User: The target is an SRPBCC family protein from Pseudomonadota.

Target sequence: MSQQRIDVVQEFRKPVEEVFAYLADHNNLTKVFGIPVKRVRDGQGDVNGVGSVRSMGFAPLAVEETVVGVVQNQSIDYEITRGGGPLKNHHGRLTFTKTASGSRVQWSITFESPLPVVGTVVRQVLKQGLSMGLRKIA

Starting minibinder: SKKEEIKKMEKKAIEFLQQMMALQKKMGEAMDSDDEEMKKLKKKFMKIYKKFRKIVKKLDKLVKELKQ

In silico complex, binder last:
Amino acid sequence: MSQQRIDVVQEFRKPVEEVFAYLADHNNLTKVFGIPVKRVRDGQGDVNGVGSVRSMGFAPLAVEETVVGVVQNQSIDYEITRGGGPLKNHHGRLTFTKTASGSRVQWSITFESPLPVVGTVVRQVLKQGLSMGLRKIA
Amino acid sequence: SKKEEIKKMEKKAIEFLQQMMALQKKMGEAMDSDDEEMKKLKKKFMKIYKKFRKIVKKLDKLVKELKQ
């Protein structure tokens, strides 16, 4: 089982509350990933909060991701709950920090693959996509 | 060498996946307005997906053989 990790850090010249609200909204992630993203289940109390689900992409590469933790203006945790093919134990975490000139986002993704090449290919593509996508909206 | 061929094939697999992601973006843009373009994009996507699956399956087999 091949273990993979992605860490991307992006600085923003925007208040942490603004960046958090933007990235917490599932429907805005289309601008980050460059593929269709849509909320398909509302969270409890907050439509983008814990229990909310987003659908990303089209079959056969489509996945659904469920938000499993939120600390307001500080962190968001999510996991793949449908799709993802051979990938296992996927977990994503966004961490938000206030800085002197705005804010900082660290986006961390871990997953495992029983197919090492698939794992390496997915890691490279996701890392590039996250880096470029976050830079574009910064 | 065999290791060099594996690296070339890995680069090709990455290129296929990137092409599929770009096609998904175009499919999202066509989804509400152009059924014929959507059909064309899906066909192209599936051709690349089949190539991607074949190359990564072959690569995983070759990598396992090198380890043995």
């Amino acid at each position: 089982m091949s273990q993979q990790r992605i860490d991307v850090v992006q600085e923003f010249r925007k208040p942490v509350e603004e960046v958090f609200a933007y990235l917490a909204d599932h429907n805005n992630l289309t601008k980050v990933f460059g593929i269709p993203v849509k909320r398909v289940r509302d969270g409890q109390g907050d439509v983008n909060g814990v229990g909310s689900v987003r659908s990303m992409g089209f079959a056969p590469l489509a996945v659904e991701e469920t938000v499993v933790g939120v600390v307001q203006n500080q962190s968001i945790d999510y996991e793949i709950t449908r799709g993802g093919g051979p990938l296992k134990n996927h977990h994503g975490r966004l961490t938000f920090t206030k800085t002197a000139s705005g804010s900082r986002v660290q986006w961390s993704i871990t997953f495992e693959s029983p197919l090492p090449v698939v794992g390496t290919v997915v890691r490279q593509v996701l890392k590039q996509g996250l880096s470029m996508g976050l830079r574009k909206i910064a | 060498s065999k290791k060099e061929e594996i690296k070339k094939m890995e680069k090709k697999a990455i290129e296929f996946l990137q092409q599929m992601m770009a096609l998904q973006k175009k499919m999202g843009e066509a989804m509400d307005s152009d059924d014929e373009e959507m059909k064309k994009l899906k066909k192209k996507f599936m051709k690349i997906y089949k190539k991607f699956r074949k190359i990564v399956k072959k690569l995983d087999k070759l990598v396992k053989e090198l380890k043995q």

Advisor: All structures and binding effects here are predictions, not measurements, and may be mistaken.

User: What does D to K at position 35 of the binder do?

Advisor: Predicted binding is stronger, making this the best design so far. Neither side chain at this helix 2 position keeps a steady hold on the target, so the gain has no direct explanation. Elsewhere, binder Q18 now meets target V125, and binder Q24 meets target I35.

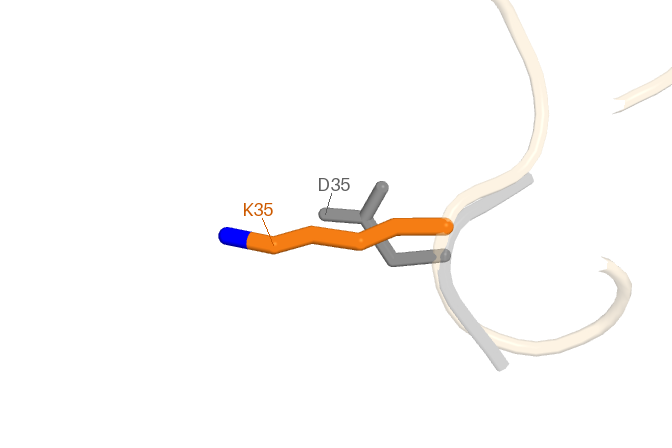
D to K at position 35, with the old side chain gray and the new orange; target residues, blue in close-ups, are too distant to appear. Dashes in these pictures mark polar contacts in a single prediction; the text follows the consensus of the predictions, so the two can differ.

User: With K35 kept, what about A to N at position 13?

Advisor: It comes out far behind in the prediction and is dropped. Binder A13, in helix 1, only grazes target V121, and with asparagine the binder cannot be placed reliably. A larger, polar group may fit poorly beside that nonpolar valine.

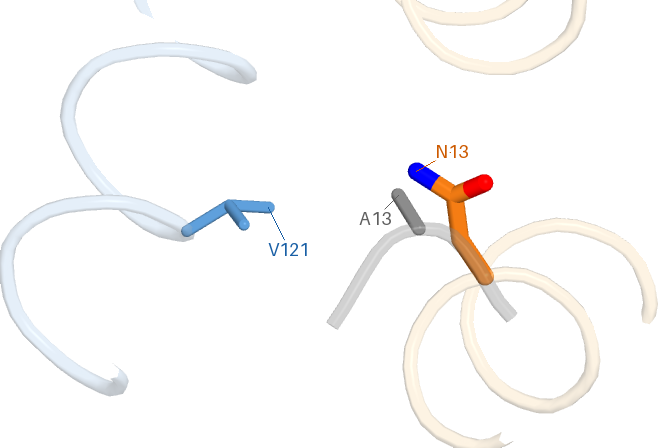
A to N at position 13, with target V121.

User: And M to V at position 27?

Advisor: Predicted binding is weaker, so methionine stays. Both residues touch target F58 from helix 1, but with valine, binder M31 and M38 lose that ring, although binder F45 gains it. The long, flexible methionine probably supports this hydrophobic cluster better than a short, branched side chain.

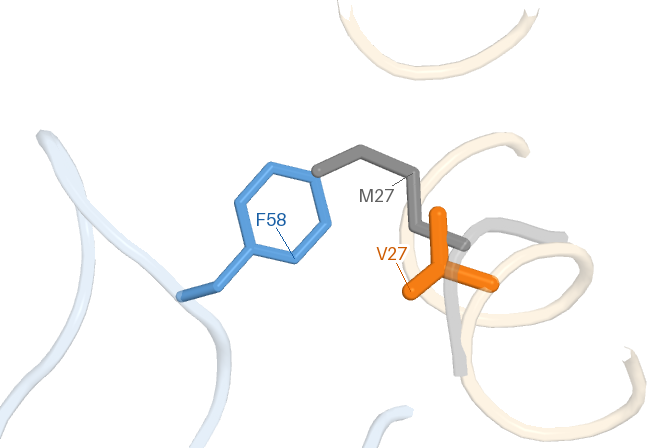
M to V at position 27, with target F58.

User: How does F to Y at position 45 fare?

Advisor: This step comes out ahead in the prediction and is carried forward. Binder F45, in helix 2, rests on target P60 and L61. Tyrosine lies along target F58, A59 and P60 and hydrogen bonds to the F58 backbone, while binder M46 also reaches target P60. The added hydroxyl plausibly anchors the ring to this loop.

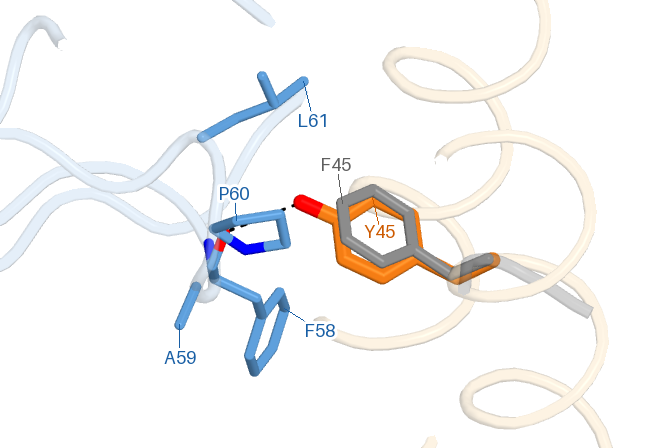
F to Y at position 45, with target F58, A59, P60 and L61.

User: What happens with V to K at position 56?

Advisor: Predicted binding is much weaker, and valine is retained. Binder V56, in helix 2, sits against target V118, whereas lysine meets target P86 instead. Binder I14 also shifts along the target helix, from Q124 and V125 toward V117 and V118. A charge seems unwelcome on this hydrophobic patch and may displace the binder.

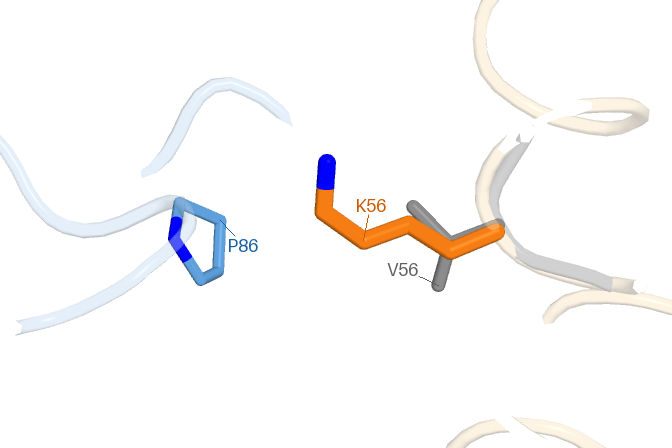
V to K at position 56, with target P86 and the old binder overlaid on the new pose.

User: What about D to A at position 60?

Advisor: It falls behind in the prediction, so aspartate stays. Binder D60, in helix 2, touches target L115 and V117 and hydrogen bonds to the V117 backbone. Alanine makes no lasting contact, and binder V56 loses target V118. It probably lacks the reach and polarity to secure this end of the interface.

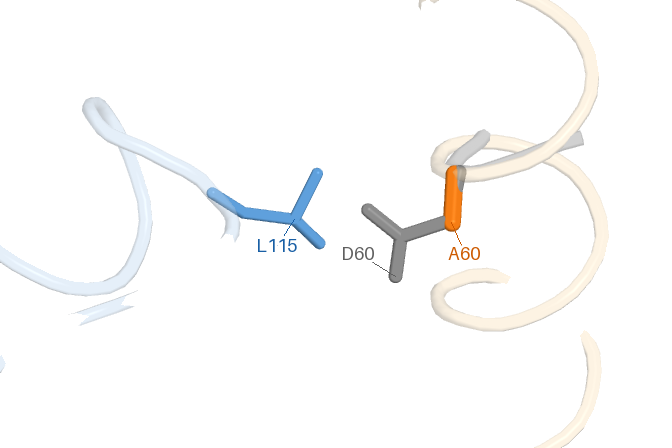
D to A at position 60, with target L115 and the old binder overlaid on the new pose.

User: And E to K at position 10?

Advisor: Predicted binding strengthens, and K10 joins the best design so far. In helix 1, glutamate brushes target V117 and V121, while lysine brushes target T120, V121 and Q124. Such faint contacts do not explain the gain, though the charge reversal may contribute.

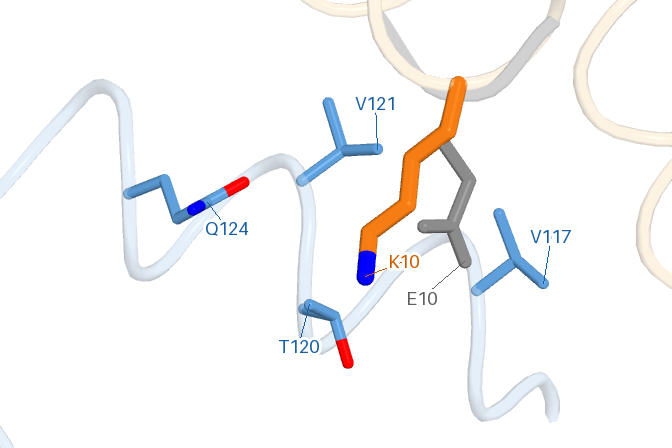
E to K at position 10, with target V117, T120, V121 and Q124.

User: Suppose one step combines Q to N at position 18, Y to R at position 45 and F to M at position 52?

Advisor: The combination lands far behind in the prediction, and none of it is kept. Beforehand, binder Q18 hydrogen bonds to target Q128, binder Y45 grips the target's F58 loop, and binder F52 leans on target V121. Afterward, no dependable binding arrangement emerges. Shortening the amide and removing two aromatic rings may undo several supports, but no single substitution can be blamed.

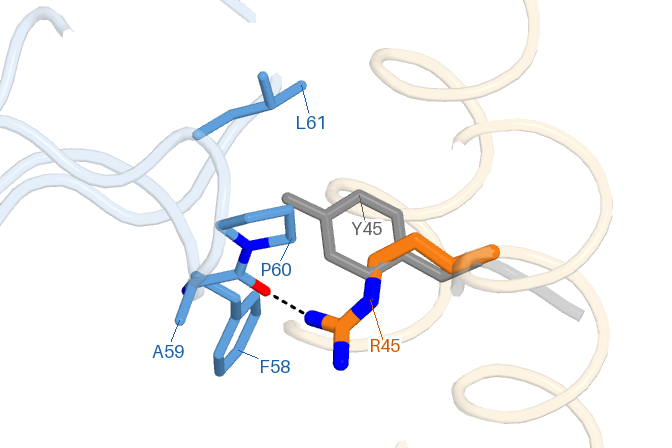
Y to R at position 45, with target F58, A59, P60 and L61.

User: What about G to H at position 28, I to T at position 48 and V to L at position 56?

Advisor: Together they come out ahead in the prediction, and all are kept. Binder G28, in helix 1, hardly reaches target P36 and F58, whereas histidine covers target G34, I35 and P36 and hydrogen bonds to target T30. Binder position 48 has no steady contact either way, and L56 preserves the contact with target V118. Binder M21 loses target I35. Histidine filling empty space is an appealing explanation, but this step does not isolate it.

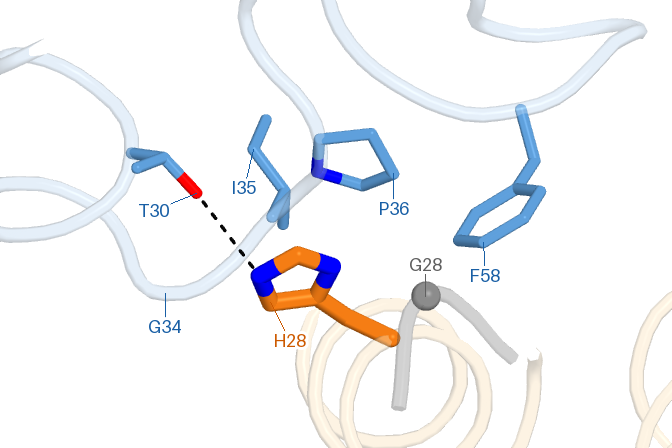
G to H at position 28, with target T30, G34, I35, P36 and F58.

User: From there, how do L to G at position 17, K to Q at position 25 and H to F at position 28 fare?

Advisor: Predicted binding is about the same, so these helix 1 substitutions are not adopted. Glycine nearly gives up leucine's contact with target V125. Glutamine stays on target G34 and adds a hydrogen bond to the target F33 backbone. Phenylalanine loses the bond to target T30 but keeps target G34, I35 and P36 and adds F58. Gains and losses may cancel, or each may be small.

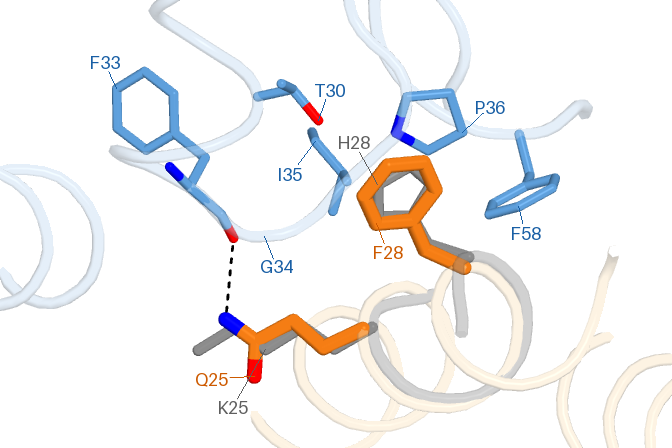
H to F at position 28 and K to Q at position 25, with target T30, F33, G34, I35, P36 and F58.

User: And L to S at position 17, Y to F at position 45 and D to S at position 60?

Advisor: Predicted binding weakens, and the set is discarded. Binder S17 still touches target V125, but F45 loses the hydrogen bond to the target F58 backbone, and S60 only skims target L115, V117 and V118. Earlier steps favor tyrosine at 45 and aspartate at 60, making those losses plausible causes, though their shares are unknown.

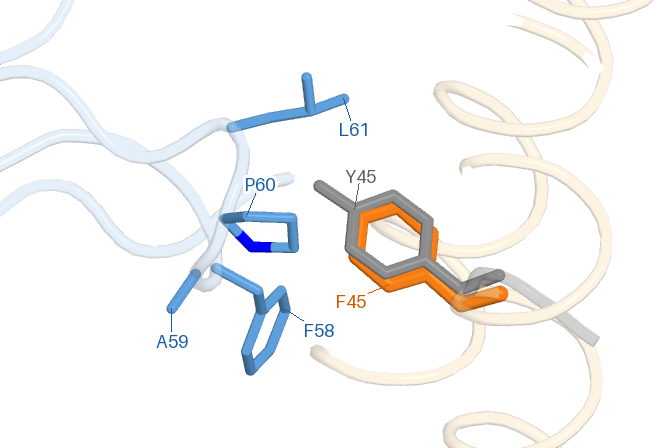
Y to F at position 45, with target F58, A59, P60 and L61.

User: What does Q to L at position 18 do?

Advisor: It comes out level in the prediction, and glutamine stays. Leucine keeps this helix 1 position against target V125 but cannot hydrogen bond to target Q128. That bond may be dispensable, or better hydrophobic contact may compensate.

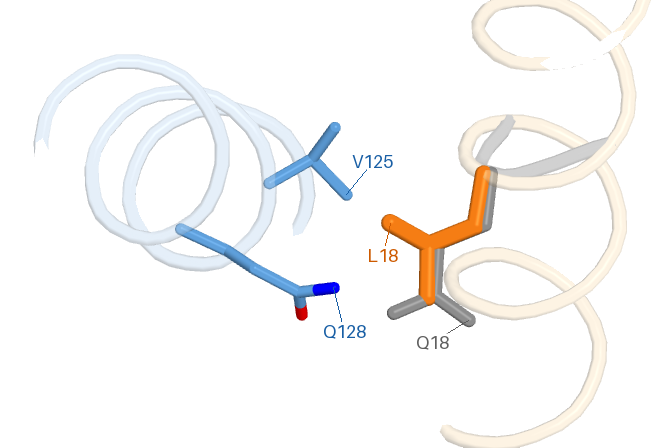
Q to L at position 18, with target V125 and Q128.

User: How about M to F at position 38?

Advisor: Predicted binding hardly changes, so methionine remains. Either side chain contacts target F58 from helix 2, suggesting that an aromatic ring adds little to what a flexible nonpolar chain already supplies.

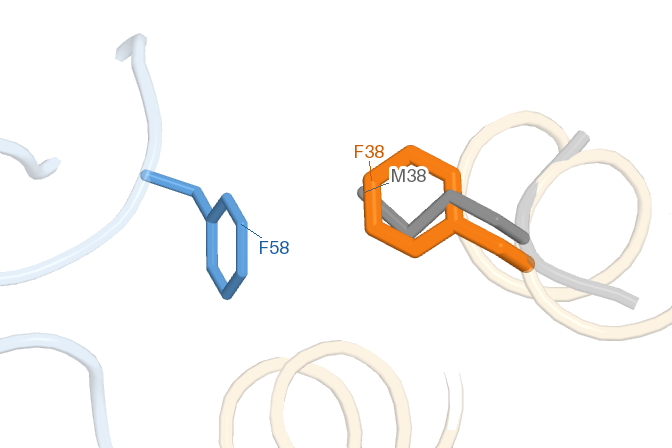
M to F at position 38, with target F58.

User: And M to Y at position 20?

Advisor: Predicted binding is far weaker, and the substitution is dropped. Both residues touch target L61 from helix 1, so the contacts alone do not account for the loss. The bulky, rigid ring or its hydroxyl may fit badly where methionine can adapt.

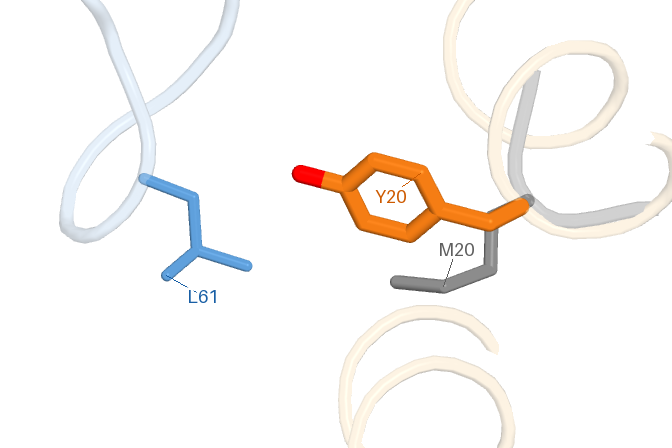
M to Y at position 20, with target L61.

User: What about M to F at position 21?

Advisor: The prediction is essentially a tie, leaving methionine in place. Binder M21, in helix 1, only grazes target L61 and V125, while phenylalanine settles against V125. The fuller contact apparently brings no net benefit.

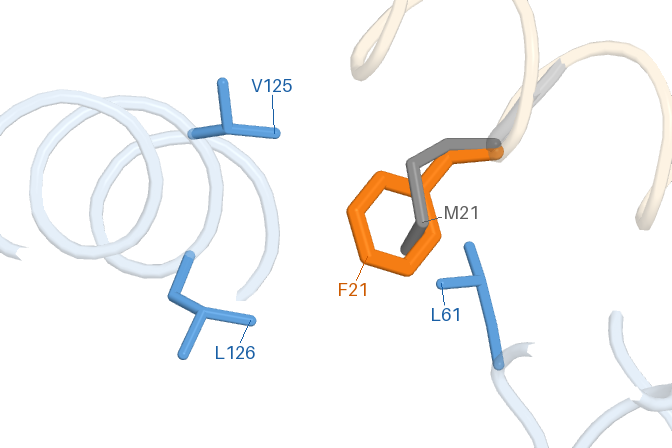
M to F at position 21, with target L61, V125 and L126.

User: What follows from L to T at position 62?

Advisor: Predicted binding stays about the same, and leucine is retained. Neither residue at this helix 2 position steadily engages the target, which may be why the added polarity matters little.

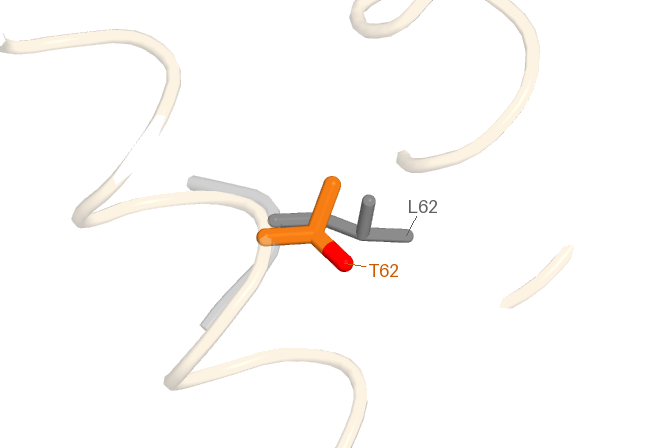
L to T at position 62, with no target residue near enough to draw.

User: And K to Q at position 25 on its own?

Advisor: It draws level with the best design so far in the prediction, so lysine stays. Both residues touch target G34, and glutamine again hydrogen bonds to the target F33 backbone. That bond may merely replace one to water.

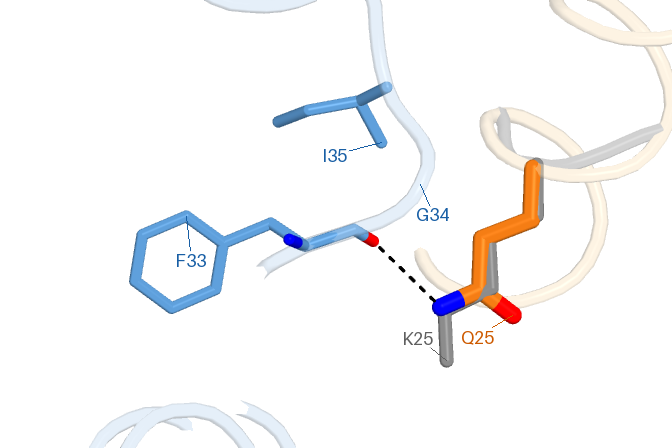
K to Q at position 25, with target F33, G34 and I35.

User: Which design is best overall, and what does this target want from a binder?

Advisor: The overall best is: SKKEEIKKMKKKAIEFLQQMMALQKKMHEAMDSDKEEMKKLKKKYMKTYKKFRKILKKLDKLVKELKQ

It comes out far ahead of the start in the prediction, with a confidently modelled interface. It carries K10, H28, K35, Y45, T48 and L56.

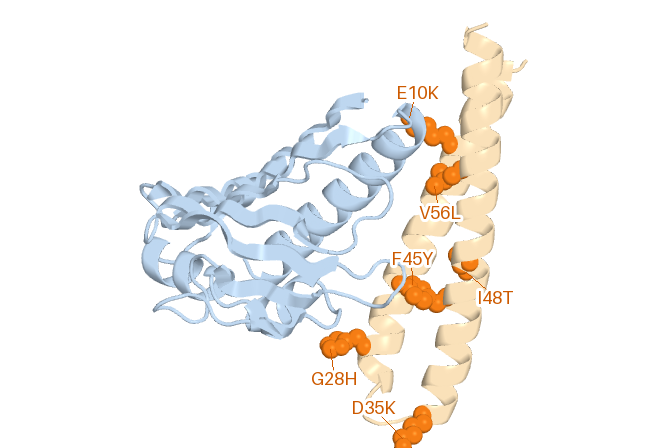
The whole final complex, with the target pale blue, the binder pale orange and side chains that differ from the start as orange spheres.

The predictions favor a largely hydrophobic face with a few polar anchors. Against the target loop from F58 to L61, they favor methionine at binder positions 20 and 27, supported by nonpolar residues at 31 and 38, and tyrosine at 45 to bond with the backbone. Beside target G34 to P36, histidine at binder position 28 belongs to a favorable combination, though its hydrogen bond may not be essential.

Along the target helix from V117 to V125, the predictions favor a small residue at binder position 13, nonpolar residues at 14, 56 and 59, and aspartate at 60 near target L115. Lysine is preferred over the acidic residues at binder positions 10 and 35, for reasons the contacts leave open.

On the binder, the predictions argue against asparagine at 13, tyrosine at 20, valine at 27, lysine at 56 and alanine at 60. An extra hydrogen bond at 25 or an aromatic ring at 21 or 38 is tolerated, but brings no predicted gain.